# Reshaping a minibinder against ribosomal protein L31

The target is the eukaryotic 60S ribosomal protein L31.

Target sequence: MAKGAGKIKRSEDVVTREYTIHLKKLLHGIGFKKRAPRAVKEVKAFAKKMMGTDDVRVDTKLNKFLWSQGIKAVPGRVRVRLARKRNDDEEATDKLYTLCTHVVVERHQYKGLQTVNVDE

Starting binder sequence: SENMTKEELREELEKGLPFLKAMMEAGTASEEGEQVYVGIQVALEANREDKLRGVVDWYLEDKEKLAQ

Folding the sequences together gives this model.
């Protein structure tokens, strides 16, 4: 009768999820001079919270998207793909890292988007 | 930077690129320096005076920090 206890297995280290991050809400109250760099920092903090890794890497296309409206303005929301991967560098402090990539979403498609796991 | 022409803004940012690129390649760029590099690239690609000016103001204000 007993099923195996739900333990974290090595195969569960690698997971990919998509989220919509509401940057307008996260940046509320922040001065306007450096919003784009702050948005990148907030995306990293979100990824760290959701994926549990300290090593978070932001893909260049996502980074540039956050800057696309200039340094003082950021998109109100952004859809990201967070992929947690194994760090094969034997000198790495952390065994896992998370890569954040941009999911391009047309304006009308944001309505109703939810968190999803992406099967690989 | 309010008195700089668009061409002067571009020239200022282009002067900074080789330094920041070298720091990125050597692995010595700070997180802030990495974002300045991204901001310069985006501003030059957009080639709009308002976006160029915003990045120039940040770059000049924090230039000494980027040398760390």
């Amino acid at each position: 009768m007993a099923k195996g206890a739900g333990k974290i297995k090595r195969s569960e280290d690698v997971v990919t999820r998509e989220y919509t991050i509401h940057l307008k809400k996260l940046l509320h109250g922040i001065g306007f001079k450096k919003r784009a760099p702050r948005a990148v920092k907030e995306v990293k903090a979100f990824a760290k919270k959701m994926m549990g890794t300290d090593d978070v890497r932001v893909d260049t296309k996502l980074n540039k998207f956050l800057w696309s409206q200039g340094i003082k303005a950021v998109p109100g929301r952004v859809r990201v793909r967070l992929a947690r991967k194994r760090n094969d560098d034997e000198e790495a402090t952390d065994k896992l890292y998370t890569l954040c990539t941009h999911v391009v979403v047309e304006r009308h498609q944001y309505k109703g988007l939810q968190t999803v796991n992406v099967d690989e | 930077s309010e008195n700089m022409t668009k061409e002067e803004l571009r020239e200022e940012l282009e002067k900074g690129l080789p330094f920041l690129k070298a720091m990125m390649e050597a692995g010595t760029a700070s997180e802030e320096g990495e974002q300045v590099y991204v901001g310069i690239q985006v501003a030059l690609e957009a080639n709009r005076e308002d976006k160029l000016r915003g990045v120039v103001d940040w770059y000049l204000e924090d230039k000494e920090k980027l040398a760390q």

Every structure described here, and every gain, loss or neutral effect, is a computational estimate rather than a measurement.

## Helix 1, away from the target

The first mutant changes the binder's leucine 9 to methionine, at a helix 1 position with no lasting target contact. For this variant, binding probably improves, and it becomes the template, the best design so far and the base for further swaps.

Met9 stays clear of the target too. Elsewhere, the salt bridge to target Lys34 passes from binder Asp62 to Glu61, but the contacts do not clearly explain the gain.

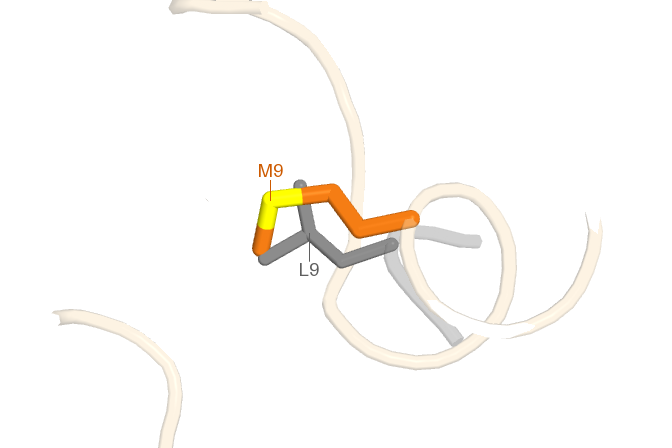
Leucine 9 to methionine, with the old side chain gray and the new one orange; target residues, blue in close-ups, are too distant to appear. Here and below, any dashes link polar atoms that lie close in one sampled model; the text goes by what most predictions agree on, which may be fewer bonds.

## The contact face of helices 2 and 3

This mutant combines glutamine 35 to phenylalanine, lysine 51 to leucine, tryptophan 58 to isoleucine and glutamate 61 to glutamine. In the template, Gln35 rests on target Pro37 and Val40 and hydrogen-bonds to Asn63 and Trp67. Binder Lys51 hydrogen-bonds to the backbone of target Ser68 and lies along Gln69 and Gly70. Binder Trp58 meets target Lys34, Pro37, Trp67 and Ile71, while binder Glu61 pairs with that lysine.

The modeled complex suggests that these swaps greatly loosen binding. No reliable bound arrangement emerges. Losing polar partners and aromatic surface together may be costly, but no single swap can be blamed.

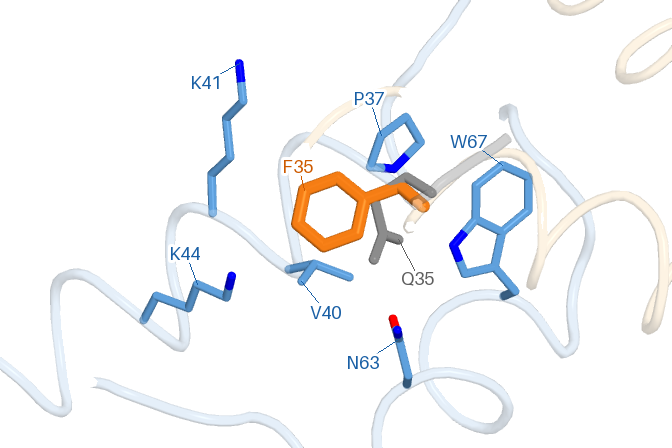
Glutamine 35 to phenylalanine, overlaid on the template's pose beside target Pro37, Val40, Asn63 and Trp67.

The binder is next altered by glycine 39 to tryptophan, where helix 2 only grazes target Trp67. Its predicted grip is thereby loosened.

The new ring lies against target Trp67 and Ile71, and binder Gln35 also settles against Trp67. However, binder Glu31 loses its salt bridge to target Lys44, and binder Lys51 leaves target Gln69 and Gly70. Added bulk may shift the binder, buying local contact at the expense of contacts farther away.

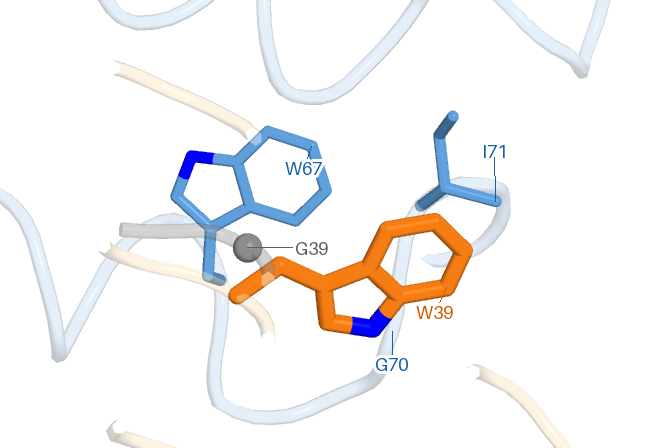
Glycine 39 to tryptophan, with target Trp67, Gly70 and Ile71.

Glutamine 35 to glutamate changes the side chain that sits on target Pro37 and Val40 and hydrogen-bonds to Asn63 and Trp67. Should this swap be made, recognition of the target is expected to deteriorate sharply.

The mutant cannot be placed on the target with confidence. Glutamate has nearly the shape of glutamine, but it is charged and its side chain cannot donate a hydrogen bond. This partly nonpolar site therefore seems to need the neutral amide.

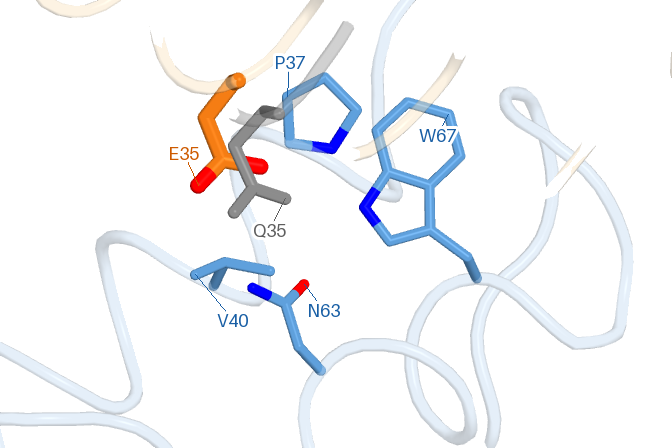
Glutamine 35 to glutamate, with target Pro37, Val40, Asn63 and Trp67.

Another mutant joins glutamate 31 to histidine, glutamate 32 to aspartate, glutamine 35 to leucine and glutamate 61 to glutamine. Binder Glu31 and Glu61 form salt bridges with target Lys44 and Lys34, respectively. Binder Glu32 only brushes target Lys34, and binder Gln35 bonds to target Asn63 and Trp67. For this variant, binding probably deteriorates severely.

Its position on the target is uncertain. Leucine cannot reproduce the amide's hydrogen bonds, and removing acids near the target's lysines plausibly adds to the damage.

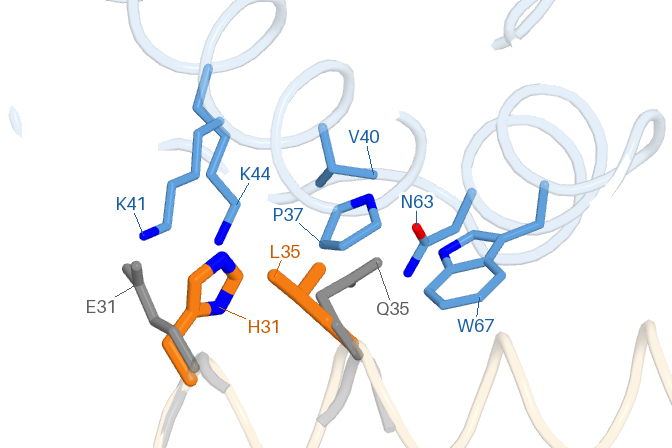
Glutamine 35 to leucine and glutamate 31 to histidine, overlaid on the template's pose near target Pro37, Val40, Lys44, Asn63 and Trp67.

## Helix 3 at position 58

Tryptophan 58 to tyrosine replaces the ring that touches target Lys34, Pro37, Trp67 and Ile71. The modeled complex suggests that this swap tightens binding, and Tyr58 joins Met9 in the template.

Tyrosine touches the same residues, so the contacts alone do not explain the gain. Its smaller ring with a polar tip may fit more comfortably where a nonpolar patch borders a lysine.

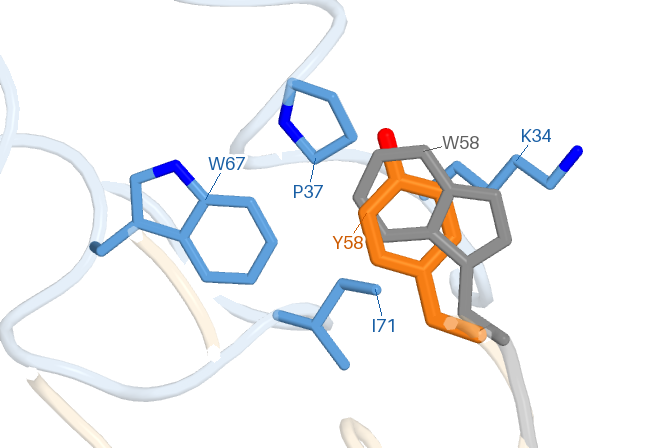
Tryptophan 58 to tyrosine, with target Lys34, Pro37, Trp67 and Ile71.

The binder is then altered by tyrosine 58 to methionine, taking the ring off that same patch. Its modeled grip is thereby loosened, so tyrosine stays.

Met58 reaches target Pro37 and Ile71 but not Lys34 or Trp67, and binder Lys51 slips off target Gly70. Methionine appears to cover too little of the site, despite being nonpolar.

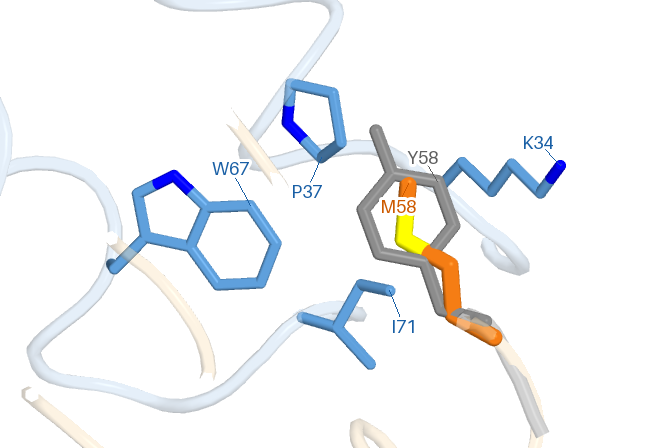
Tyrosine 58 to methionine, with target Lys34, Pro37, Trp67 and Ile71.

## Along helix 2

Glycine 39 to alanine adds just a methyl group where the binder skims target Trp67. Should this swap be made, recognition is predicted to deteriorate.

Ala39 now presses on target Trp67, while binder Gln35 loses touch with target Pro37. Since small and large replacements both fare worse, glycine probably lets the helix approach more closely than a side chain allows.

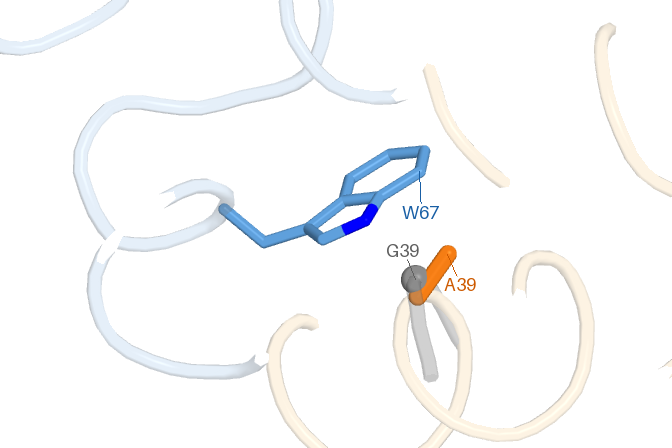
Glycine 39 to alanine, beside target Trp67.

The next mutant carries glutamate 31 to threonine, glutamate 32 to arginine, glutamine 35 to glutamate and glutamate 45 to methionine. In the current template, Glu31, Glu32 and Glu45 pair with target Lys44, Lys34 and Lys64, respectively, and Gln35 bonds to target Asn63 and Trp67. For this variant, binding probably deteriorates greatly.

Those salt bridges and hydrogen bonds vanish, leaving binder Glu35 resting only on target Val40. Binder Val38 also parts from target Trp67, and binder Gln41 from target Lys64. Binder Lys65 no longer sits near the like charge of target Lys34, but that relief seems small beside the lost polar pairing.

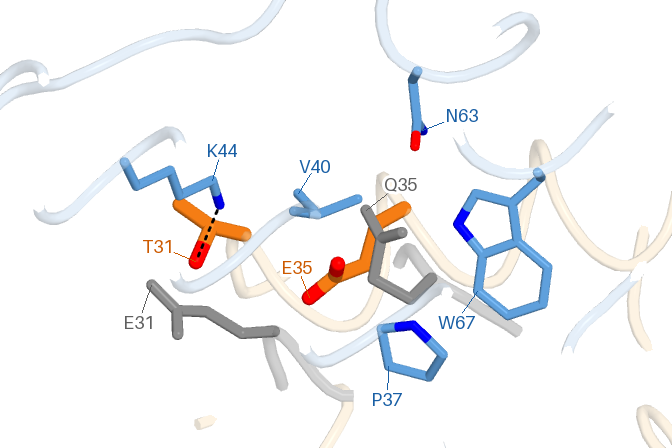
Glutamine 35 to glutamate and glutamate 31 to threonine, with target Pro37, Val40, Lys44, Asn63 and Trp67.

Glutamate 32 to proline, glutamine 35 to asparagine, glutamate 45 to threonine and lysine 51 to valine come together. The old glutamates pair with target Lys34 and Lys64, the glutamine bonds to target Asn63 and Trp67, and the lysine to the backbone of target Ser68. The modeled complex suggests much looser binding than the template's.

Binder Asn35 still touches target Pro37 and Val40, and binder Val51 touches target Gly70, but all those polar links are gone. So are others, including binder Glu31's bridge to target Lys44. Asparagine may be too short to reach glutamine's partners, and proline may disturb the helix, though their effects cannot be separated.

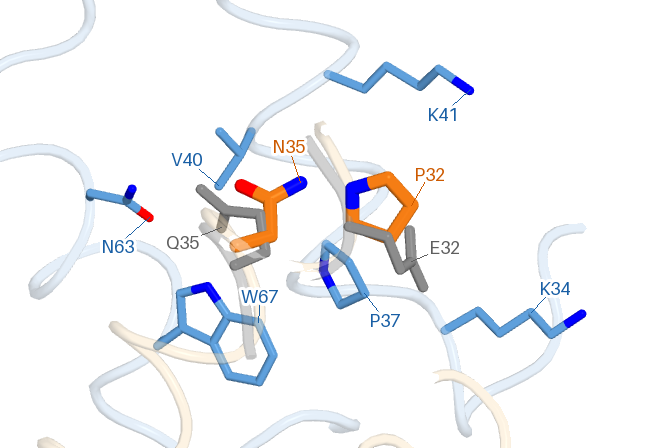
Glutamine 35 to asparagine and glutamate 32 to proline, with target Lys34, Pro37, Val40, Asn63 and Trp67.

## Helix 3 and the loop before it

The binder is altered by tyrosine 58 to glutamine, replacing the ring against target Lys34, Pro37, Trp67 and Ile71. Its predicted grip stays about as it was, and the template keeps tyrosine.

Gln58 retains target Lys34 and Ile71. Binder Gln35 leaves target Pro37, and target Lys34 loses both its attraction to binder Glu61 and its repulsion from binder Lys65. Unlike methionine, glutamine stays against target Lys34, which may help explain why it is tolerated without a ring.

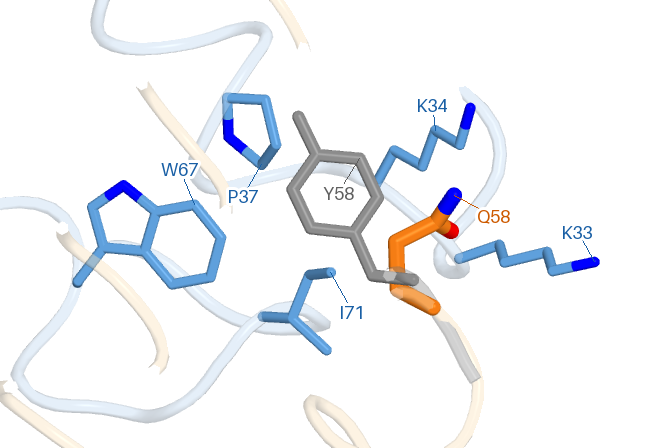
Tyrosine 58 to glutamine, with target Lys33, Lys34, Pro37, Trp67 and Ile71.

Arginine 48 to lysine affects a binder loop residue with no persistent target contact. Should this swap be made, recognition is expected to continue essentially unaltered, and the template keeps arginine.

Lys48 also finds no partner. Preserving the charge away from the interface presumably changes little that the target senses.

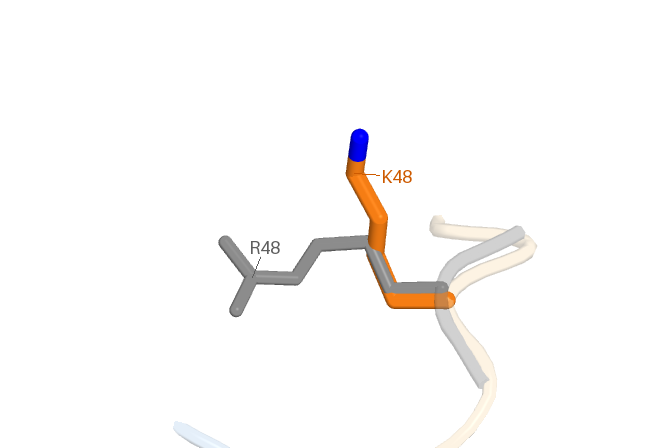
Arginine 48 to lysine, with no target residue near enough to show.

## Around target Trp67 and the adjoining loop

This mutant combines alanine 22 to serine, valine 38 to tyrosine, valine 42 to methionine and lysine 51 to tryptophan. Binder Ala22 has no regular target partner. Both valines lie on target Lys64 and Trp67, with Val38 also meeting target Asn63, while binder Lys51 runs along target Ser68 to Gly70. For this variant, binding probably deteriorates steeply.

Binder Tyr38 scarcely reaches target Asn63, whereas Met42 spreads over target Asn63, Lys64 and Trp67. Binder Trp51 leans on target Ser68 without a hydrogen bond, and binder Gln41 leaves target Lys64. Together, the larger side chains may prevent the helices from seating closely.

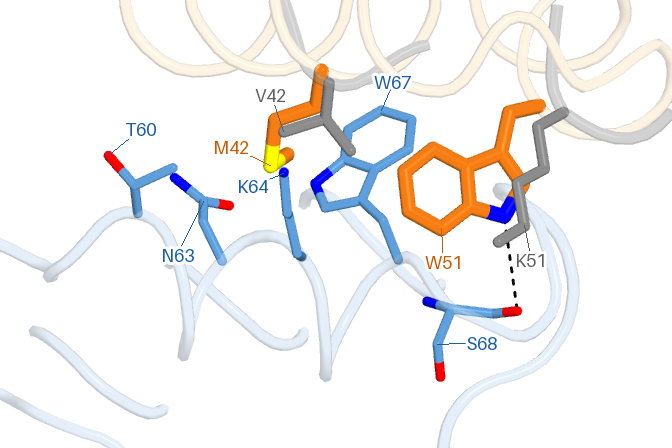
Lysine 51 to tryptophan and valine 42 to methionine, with the old binder overlaid on the new pose near target Asn63, Lys64, Trp67 and Ser68.

Glycine 54 to phenylalanine puts a ring where helix 3 lightly touches target Ile71. The modeled complex suggests that this swap loosens binding drastically.

Phe54 contacts target Lys33, Trp67 and Ile71, and binder Val42 gains target Ser68. Yet binder Gln35, Lys51 and Tyr58 lose target Pro37, Gln69 and Lys34, respectively. As at position 39, filling the space beside a glycine seems to pry established contacts apart.

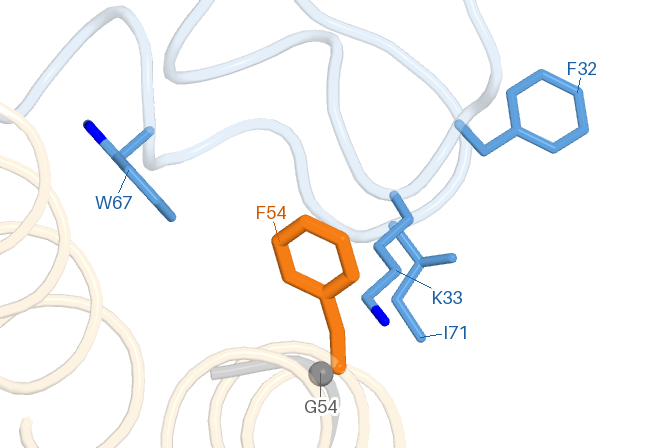
Glycine 54 to phenylalanine, with target Phe32, Lys33, Trp67 and Ile71.

The binder is now altered by glutamate 8 to glutamine, arginine 48 to lysine, lysine 51 to histidine and lysine 63 to leucine. Of the old residues, only Lys51 steadily touches the target, at the Ser68 backbone, Gln69 and Gly70. The predicted grip is tightened, and all four swaps enter the template.

His51 still lies on target Gln69 and Gly70, and the backbone hydrogen bond moves to Gln69. The other new residues make no lasting contact. A compact, hydrogen-bonding ring may suit this loop, but histidine cannot take sole credit: Lys48 is roughly neutral alone, and binder Gln8 and Leu63 are untested separately.

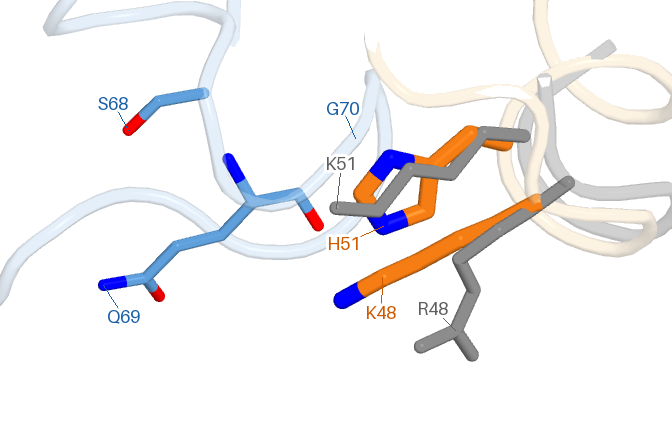
Lysine 51 to histidine and arginine 48 to lysine, with target Ser68, Gln69 and Gly70.

Another mutant brings valine 38 to threonine, glycine 39 to leucine, histidine 51 to threonine and tyrosine 58 to isoleucine. In the template, Val38 touches target Asn63, Lys64 and Trp67, and Gly39 grazes that tryptophan. Binder His51 holds target Gln69 and Gly70, and binder Tyr58 covers target Lys34, Pro37, Trp67 and Ile71. Should these swaps be made, recognition is predicted to deteriorate greatly.

No dependable complex results. Crowding at binder position 39 would fit the earlier single swaps, although any of these changes could contribute.

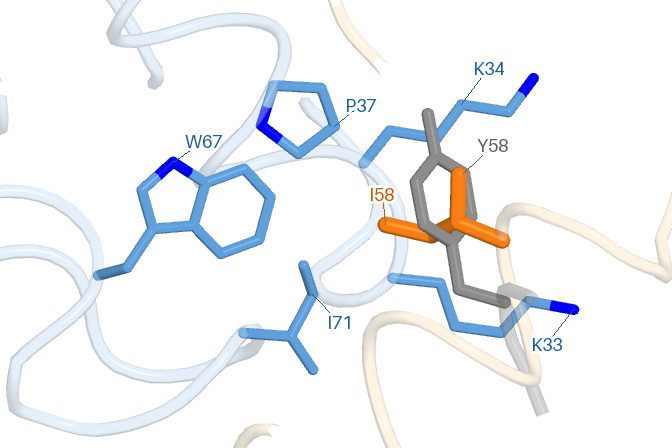
Tyrosine 58 to isoleucine, with target Lys33, Lys34, Pro37, Trp67 and Ile71.

## The whole interface

The best design carries glutamate 8 to glutamine, leucine 9 to methionine, arginine 48 to lysine, lysine 51 to histidine, tryptophan 58 to tyrosine and lysine 63 to leucine. It is predicted to bind far better than the starting binder, and its interface is modeled with confidence.

Its sequence: SENMTKEQMREELEKGLPFLKAMMEAGTASEEGEQVYVGIQVALEANKEDHLRGVVDYYLEDLEKLAQ

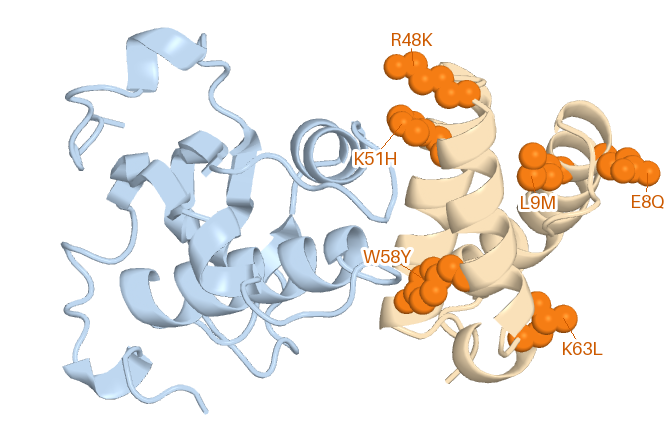
The whole final complex, with the target pale blue, the binder pale orange and side chains that differ from the start as orange spheres.

The predictions favor a binder that sits closely around target Trp67. On helix 2, they favor glutamine at position 35, whose neutral amide reaches target Asn63 and Trp67. Compact valines at 38 and 42 supply packing, with binder Gln41 against target Lys64 and an acid at 31 facing target Lys44, though none of these is tested alone. On helix 3, they favor tyrosine at 58, with glutamine about as good, and apparently a side chain at 51, such as histidine, that can hydrogen-bond to the target's backbone.

The swaps to avoid, by these predictions, are those that replace binder Gln35, add bulk at binder Gly39 or Gly54, or strip several polar contacts at once. A new contact seems worth little here if making it displaces the existing ones.